# Nanobody side chains on a helical face of a Lacal_2735 family protein

A helical surface that mixes greasy side chains with charged ones poses a chemical problem: a binder must bury the former without stripping water from the latter, unless it supplies polar partners in exchange. The target here, a Lacal_2735 family protein or one domain of it, presents such a surface to a nanobody. All structures and binding effects described are computed predictions, not experimental measurements.

Target sequence: MGNTKDIKHQKSKLLTKYKELVEQAYNLRQTDSAESDFSEYRAIKLLNKLNKLKYLDRDALKKSML

Starting nanobody: QVQLQESGGGLVQAGSSLRLACAATGSDMSKFYFGWYRQAPGKQRGMVAIITKNSPTFYADSVKGRFTISRDNAKNTVYLQMNSLKPEDTATYYCHAGRLFFSEESLGIYRYWGQGTQVTVSS

The predicted pose of the binder on its target:
């Protein structure tokens, strides 16, 4: 398996987790504000990782533009 | 369009304190999380502190107990109080703001950065 396939799988896993954390932060905001706040913080941290992986995935976009 | 402007950096001796401010302009920023990040020469930009939209705070281990992030939503301003400064705190400090959405297409668009303010801590 090449590095591009591994990056795509890692990106997909992190994106799924990010969406779960954002949804959890919203759903808990009235009933468990502490867990809501931790979910938001964890989502913010994942966003940095996702932006790095989005940058690494740019080679496929460059090839499609040629 | 959100714009961020940092201030309060400078040259100080080890053990000193500084207070950074980040003025945000745009619309109502009460729904944004804010953060302070720092970058020393030759290093990647790293998280220092995050304050969520409801005001809970989170810190890098290297600054816990010494730094405090706070926000004033009425003034659209975020602060970083830096106490007991060390030479290893020397860096350019960047204010960061963002919102979290479900959409993948928005992951990079809703992140804003200031231009940075230099903090230099001499021994």

Residues are numbered sequentially along each chain, not by an antibody scheme. Initially, the binder's CDR1 and CDR2 loops face the target stretch from Asp37 to Ile44, while CDR3 reaches Tyr18, Val22 and Leu47, among others. Each trial edits the best design so far, called the parent. Edited residues belong to the binder, and the residues they touch belong to the target.

## Trial 1: N54Y + F58V

In CDR2, Asn54 grazes the target's Asp37, and Phe58 lies against Phe38 and Tyr41. With N54Y + F58V, predicted affinity falls. No reliable pose emerges, so the new contacts are unknown. Valine may be too short to cover two aromatic rings, although Tyr54 could also be responsible.

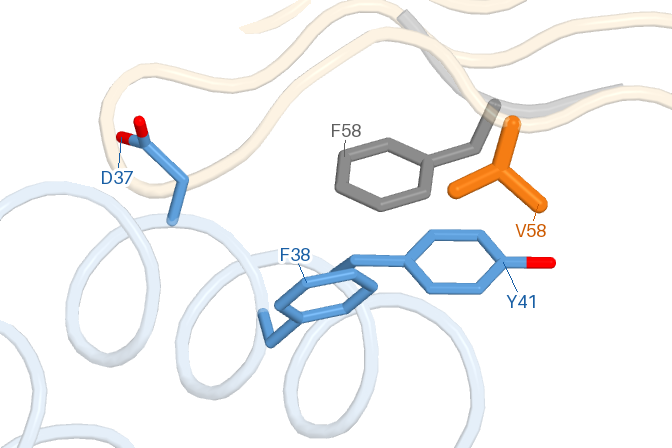
F58V near target Asp37, Phe38 and Tyr41, with the variant laid onto the parent's pose; in close-ups the old side chain is gray, the new one orange and target residues blue. Dashes in these pictures mark polar contacts in a single prediction; the discussion ignores those that don't recur across predictions.

## Trial 2: F58S + F102H

F58S + F102H replaces the ring on Phe38 and Tyr41, along with a CDR3 ring that rests on Val22 and Glu23. The modelled grip loosens, and the binder cannot be placed with confidence. Both replacements are more polar, which plausibly costs hydrophobic burial.

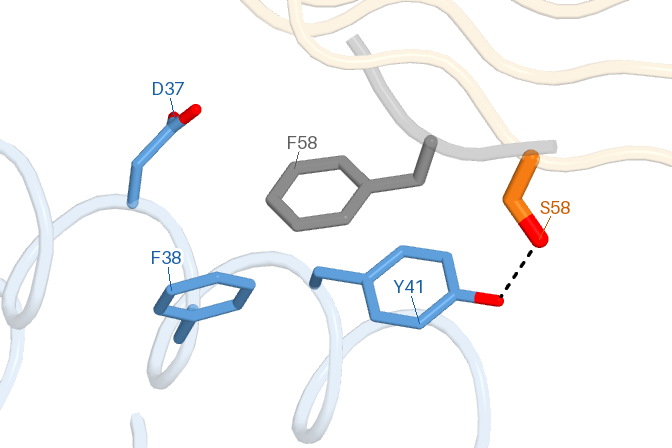
F58S beside target Asp37, Phe38 and Tyr41.

## Trial 3: F58E + F102I

The same rings, one on Phe38 and Tyr41 and one on Val22 and Glu23, become glutamate and isoleucine. This variant is predicted to bind worse, with an uncertain pose. Isoleucine stays hydrophobic, so suspicion falls on the carboxylate, a poor partner for an aromatic patch next to acidic Asp37.

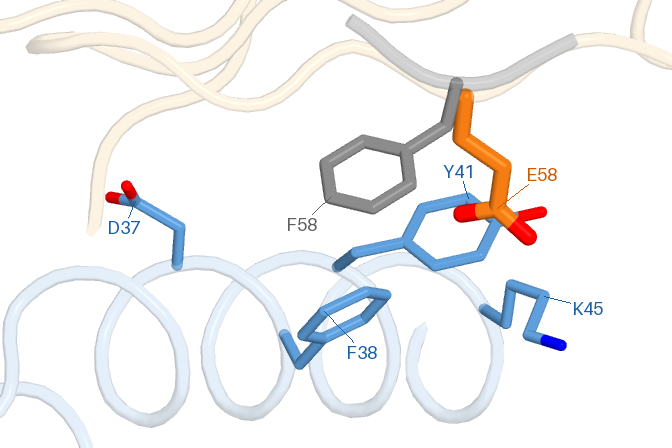
F58E near target Phe38, Tyr41 and Lys45, with the variant laid onto the parent's pose.

## Trial 4: P56H + R111Y

Pro56 in CDR2 rests on Asp37, and Arg111 in CDR3 on Leu47. The computed grip of P56H + R111Y is tighter than before, and it becomes the parent.

His56 keeps the Asp37 contact. Tyr111 lies against Leu47 and Asn51 and hydrogen-bonds to Asn48, while the binder's framework Gln44 gains a hydrogen bond to target Lys52. A ring with a hydroxyl probably suits this junction of leucine and amides, though the edits are not separated here.

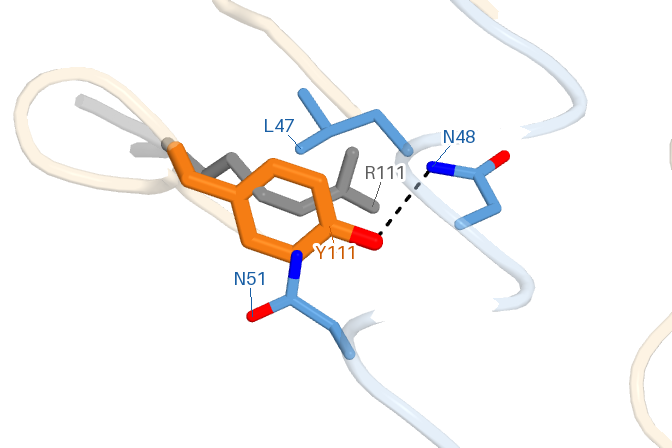
R111Y beside target Leu47, Asn48 and Asn51.

## Trial 5: Y33A + H56N

Tyr33 in CDR1 covers Ile44, and His56 touches Asp37. Owing to Y33A + H56N, the modelled complex weakens greatly and has no dependable pose. Cutting tyrosine back to a methyl group likely leaves a gap over Ile44, but Asn56 may contribute.

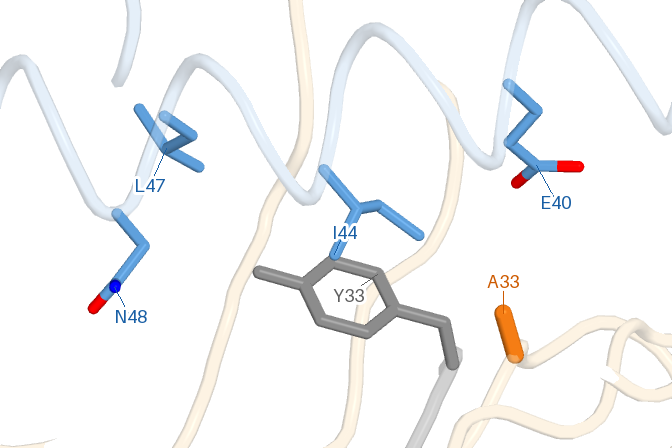
Y33A near target Glu40, Ile44 and Leu47.

## Trial 6: F101Y + F102V

In CDR3, Phe101 hydrogen-bonds to Tyr18 through its backbone, and Phe102 now leans on Glu23. With F101Y + F102V, predicted affinity is about level, and the parent stays.

Tyr101 keeps the backbone bond, which needs no particular side chain, and Val102 settles on Val22. Position 102 apparently can do without a ring in this pose, strengthening the suspicion against the position 58 edits in trials 2 and 3.

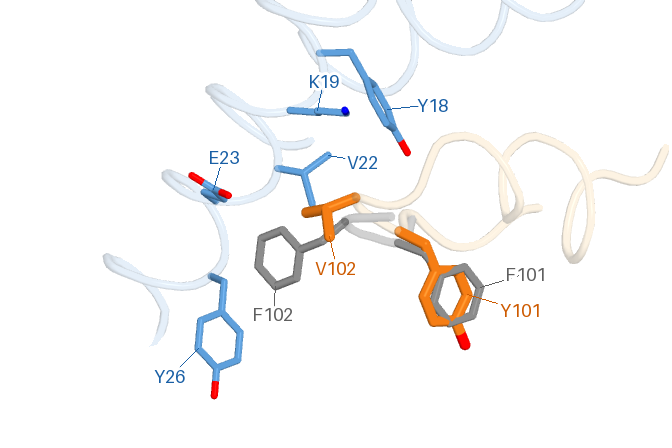
F101Y + F102V near target Tyr18, Val22 and Glu23.

## Trial 7: Y33L + T52I + F101Y

These edits alter Tyr33 on Ile44, CDR2's Thr52 on Glu40, and Phe101, whose backbone bonds to Tyr18. The modelled grip loosens sharply, leaving no trustworthy pose. Since Tyr101 is tolerated in trial 6, the likelier causes are the lost ring at 33 or the wholly nonpolar isoleucine beside an acid.

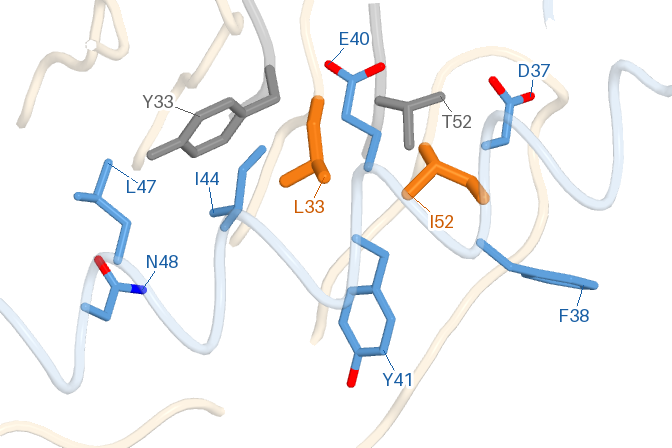
Y33L + T52I near target Asp37, Glu40, Tyr41 and Ile44.

## Trial 8: T52Y + F102W

Thr52, against Glu40, and Phe102, against Glu23, both receive larger side chains. The variant is predicted to bind far worse, and its placement is unresolved. Crowding is a reasonable guess, especially where a tyrosine ring replaces compact threonine.

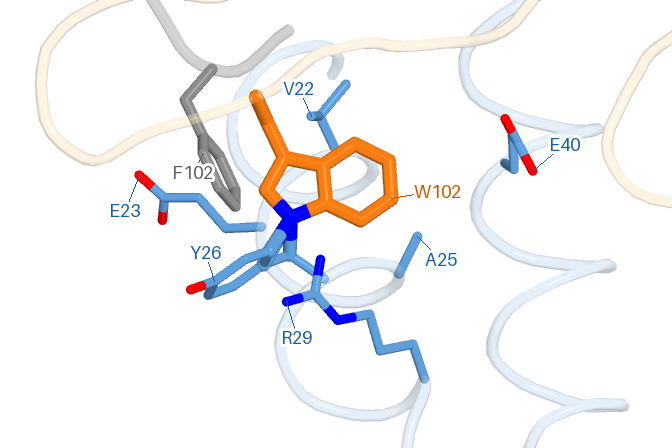
F102W near target Val22, Glu23 and Tyr26.

## Trial 9: N54D + F58L + H96Y

Asn54 skims Asp37, Phe58 covers Phe38 and Tyr41, and CDR3's His96 hydrogen-bonds to Asn48. After N54D + F58L + H96Y, the computed grip is much looser, with no settled pose. Each edit carries a possible cost: Asp54 may repel Asp37, leucine lacks a flat aromatic face, and Tyr96 may break the hydrogen bond.

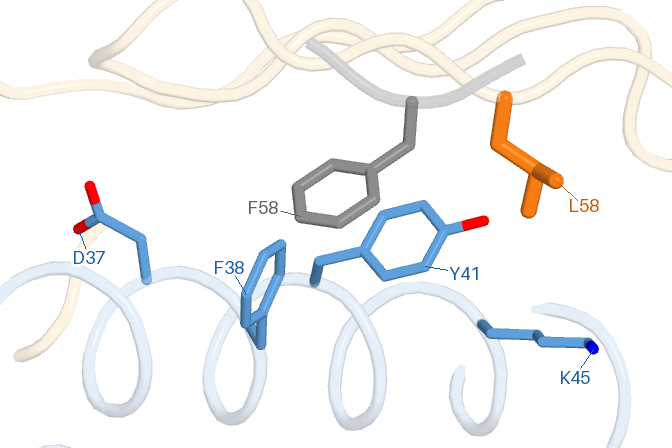
F58L beside target Asp37, Phe38 and Tyr41.

## Trial 10: H56P + I109L

His56, on Asp37, reverts to proline, and CDR3's Ile109, which has no persistent target contact, becomes leucine. With these edits the modelled complex strengthens, and both are carried forward.

Pro56 touches Asp37, Leu109 still has no steady partner, and the bond from binder Gln44 to target Lys52 disappears. The contacts do not explain the gain; proline may help by stiffening CDR2. The result also suggests that Tyr111, rather than His56, helps in trial 4.

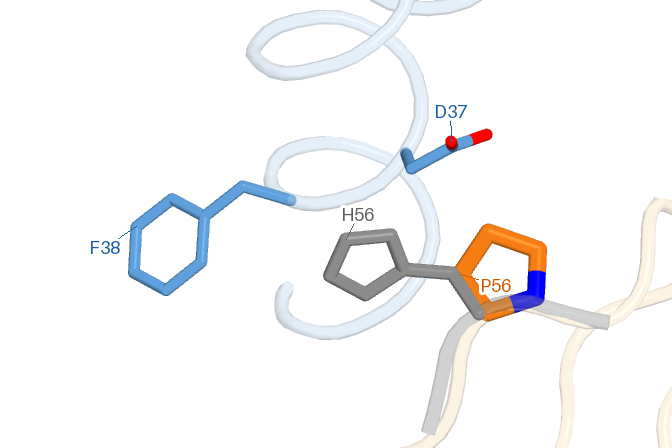
H56P beside target Asp37 and Phe38.

## Trial 11: Y33F + L107P + Y111T

Tyr33 now touches Ile44 and Leu47, CDR3's Leu107 touches Tyr18 and Leu47, and Tyr111 contacts Leu47, Asn48 and Asn51. With Y33F + L107P + Y111T, predicted affinity rises greatly, and this becomes the parent.

The binder shifts on the target. Phe33 covers Glu40 and Ile44, Pro107 sits against Val22, Glu23 and Tyr26, and Thr111 only brushes Leu47. Binder Thr52 leaves Glu40 for Asp37 and Tyr41, hydrogen-bonding to the aspartate. Binder His96 loses its bond to Asn48, and Leu100 leaves Tyr18.

Proline may reshape CDR3 while the smaller threonine releases the old hold around Leu47, allowing a better overall fit. No single edit can be credited.

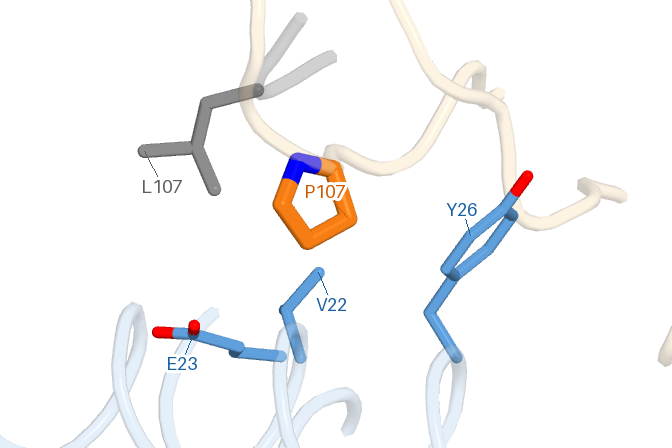
L107P near target Val22, Glu23 and Tyr26, with the old binder laid onto the new pose.

## Trial 12: F58Y + F101T + G108W

Phe58 still covers Phe38 and Tyr41, while in CDR3 Phe101 grazes Tyr26 and Gly108 grazes Val22. F58Y + F101T + G108W loosens the modelled grip severely.

Tyr58 retains both aromatic partners, the Thr101 backbone bonds to Tyr18, and Trp108 reaches target Leu50 and Lys54. However, the pose moves, and binder Thr52 abandons Asp37 for Glu40. Tryptophan may not fit where glycine sits, and its new contacts apparently fail to repay the displacement.

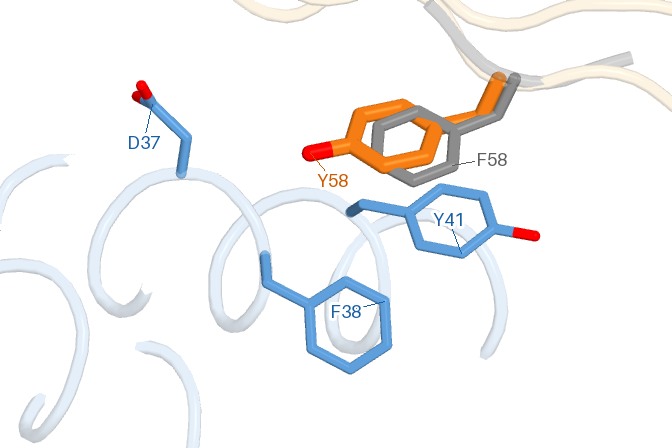
F58Y beside target Asp37, Phe38 and Tyr41.

## Trial 13: F33Y + N54Y + G108M

Phe33 lies on Glu40 and Ile44, and Gly108 skims Val22. Asn54 now hydrogen-bonds to Asp37 through both backbone and side chain. The triple variant is predicted to bind much worse.

In a shifted pose, Tyr33 returns to Ile44 and Leu47, Tyr54 rests on Arg29 and Glu40, and Met108 meets Leu50 and Asn51. Binder positions 52 and 54 both lose their bonds to Asp37, a likely cost. As in trial 12, enlarging Gly108 accompanies displacement.

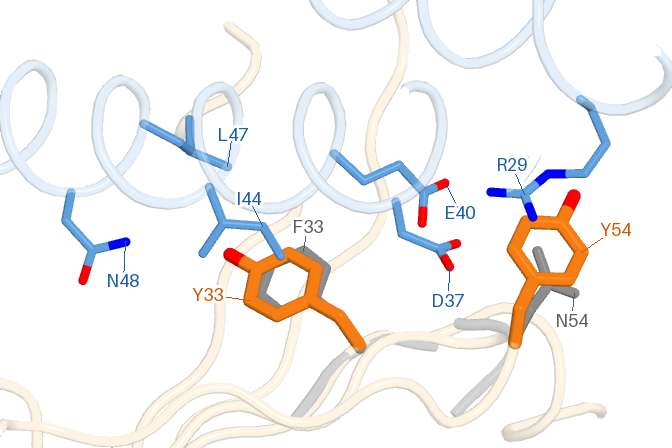
F33Y + N54Y near target Arg29, Asp37, Glu40 and Ile44, with the old binder laid onto the new pose.

## Trial 14: N54G + F58N

These edits remove the Asn54 amide that bonds to Asp37 and the Phe58 ring on Phe38 and Tyr41. The variant's computed grip is far looser than before.

Gly54 keeps only the backbone bond, and Asn58 finds no lasting partner. As the pose shifts, binder Ile50 loses Tyr41 and Ile44, and binder Lys53 loses its bond to the Ser36 backbone. The polar and hydrophobic contacts of CDR2 seem to support one another.

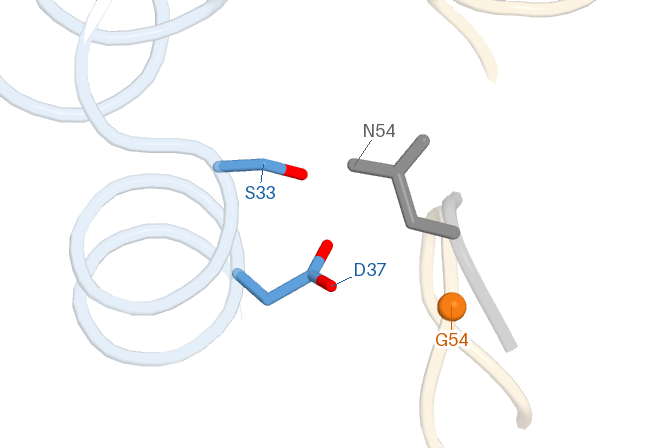
N54G near target Ser33 and Asp37.

## Trial 15: F33M + P107R

Phe33 rests on Glu40 and Ile44, and Pro107 on Val22, Glu23 and Tyr26. Owing to F33M + P107R, the complex is predicted to weaken greatly.

Met33 keeps both partners and adds Tyr41, while Arg107 forms a salt bridge with Glu23. Elsewhere, binder Ile50 loses Ile44, Thr52 loses Tyr41, and Lys53 loses the Ser36 backbone. Two flexible chains probably hold the fit less well than two rings, and an exposed salt bridge often contributes little.

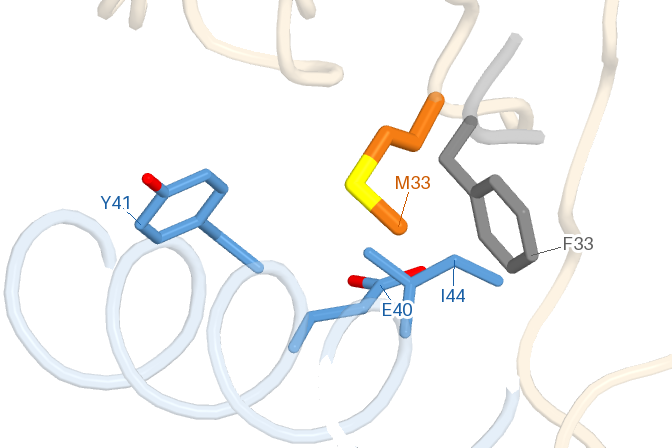
F33M beside target Glu40, Tyr41 and Ile44.

## Trial 16: P56M + F58V + P107V

Pro56 touches Asp37, Phe58 covers Phe38 and Tyr41, and Pro107 meets Val22, Glu23 and Tyr26. With all three replaced, predicted affinity drops steeply, and no credible pose is found. Removing two prolines may relax both loops, compounding the loss of the aromatic ring.

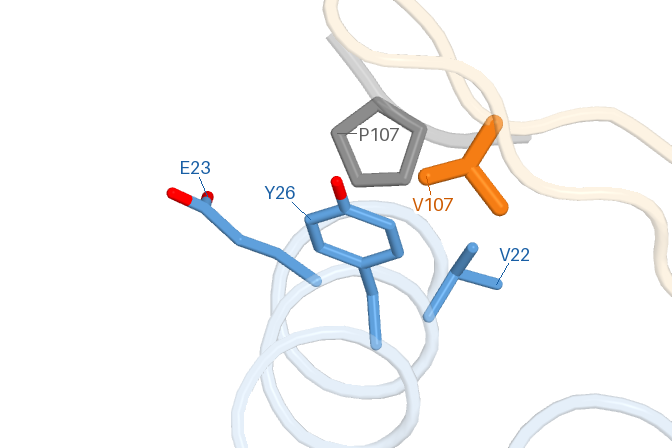
P107V near target Val22, Glu23 and Tyr26.

## Trial 17: F102P + T111R

Phe102 now lies on Tyr26, and Thr111 brushes Leu47. F102P + T111R loosens the modelled grip drastically.

Pro102 still touches Tyr26, and Arg111 rests on Leu47 and hydrogen-bonds to Asn48. Yet the pose shifts: binder Leu100 leaves Ala25 and Tyr26 for Tyr18 and Val22, and Pro107 loses Val22. Arginine may draw the binder toward its earlier placement, or proline may distort CDR3.

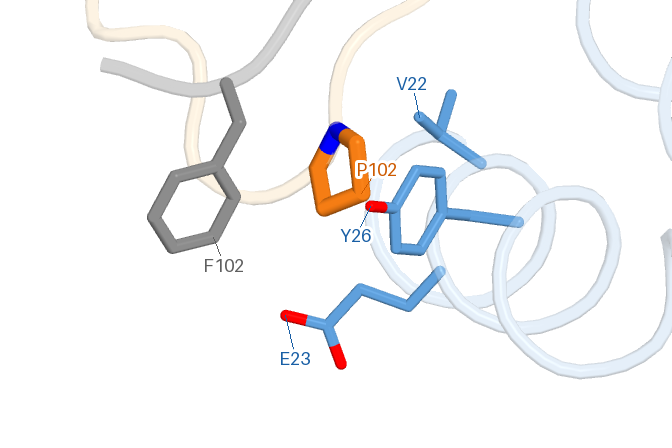
F102P near target Val22, Glu23 and Tyr26, with the old binder laid onto the new pose.

## Trial 18: F33D + T52S + F58L

Phe33 covers Glu40 and Ile44, Thr52 touches Tyr41 and bonds to Asp37, and Phe58 covers Phe38 and Tyr41. The edited binder is expected to bind far worse and has no well-defined pose. Serine preserves a hydroxyl, so the two lost rings and the new acid near Glu40 are the stronger suspects.

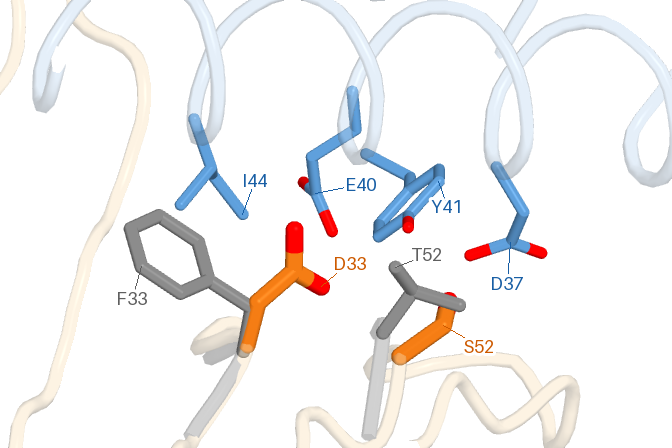
F33D + T52S near target Asp37, Glu40, Tyr41 and Ile44, with the variant laid onto the parent's pose.

## Trial 19: F33D + L100F

Phe33 sits on Glu40 and Ile44, and CDR3's Leu100 nestles against Ala25, Tyr26 and Arg29. The predicted grip of F33D + L100F is much looser, and the pose is undetermined. Aspartate again offers probable repulsion from Glu40 and poor cover for Ile44, so the effect of Phe100 cannot be judged separately.

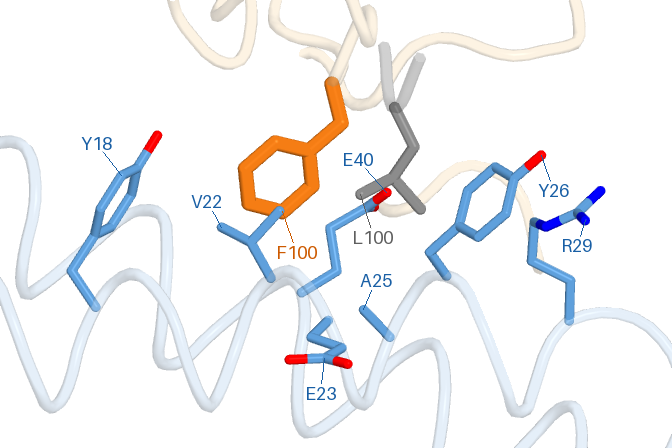
L100F near target Ala25, Tyr26 and Arg29, with the variant laid onto the parent's pose.

## The resulting design and the needs of the site

The best design is that of trial 11, which differs from the start by Y33F + L107P + I109L + R111T. It is predicted to bind far better than the starting nanobody, with a confidently modelled interface.

Final sequence: QVQLQESGGGLVQAGSSLRLACAATGSDMSKFFFGWYRQAPGKQRGMVAIITKNSPTFYADSVKGRFTISRDNAKNTVYLQMNSLKPEDTATYYCHAGRLFFSEESPGLYTYWGQGTQVTVSS

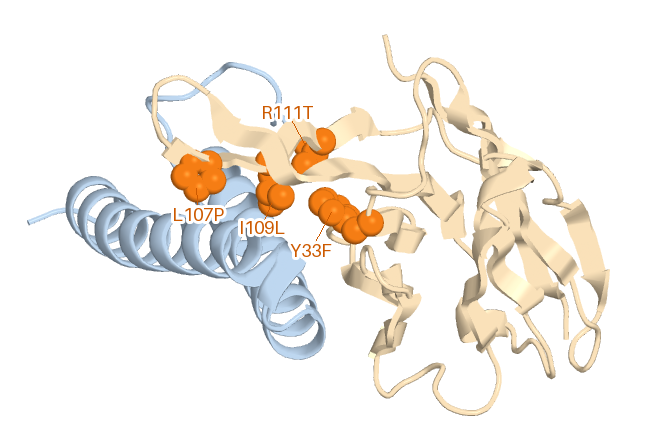
The whole final complex, with the target pale blue, the binder pale orange and side chains that differ from the start as orange spheres.

The predictions favor hydrophobic cover for target Phe38, Tyr41 and Ile44, supplied by binder Phe58, Ile50 and Phe33. Every variant replacing Phe58 fares worse, though always alongside other edits. For target Ser36, Asp37 and Glu40, they favor polar partners: binder Thr52 and Asn54 hydrogen-bond to Asp37, while Lys53 bonds to Ser36 and forms salt bridges with both acids. Pro56 rests beside them on Asp37.

Along the target stretch from Tyr18 to Arg29, the favored CDR3 is nonpolar. Binder Leu100, Phe102 and Pro107 gather around Tyr26, and Leu109 now covers Tyr18 and Val22. In this pose, the predictions favor keeping binder positions 108 and 111 small.

They argue against acids at binder positions 33, 54 and 58, bulk at 52, and replacement of the prolines at 56 and 107, with the caution that these edits all come in combinations. Above all, they disfavor local gains, whether a salt bridge or a reach toward Leu47 and Leu50, that come at the expense of the fit around Asp37, Tyr41 and Tyr26.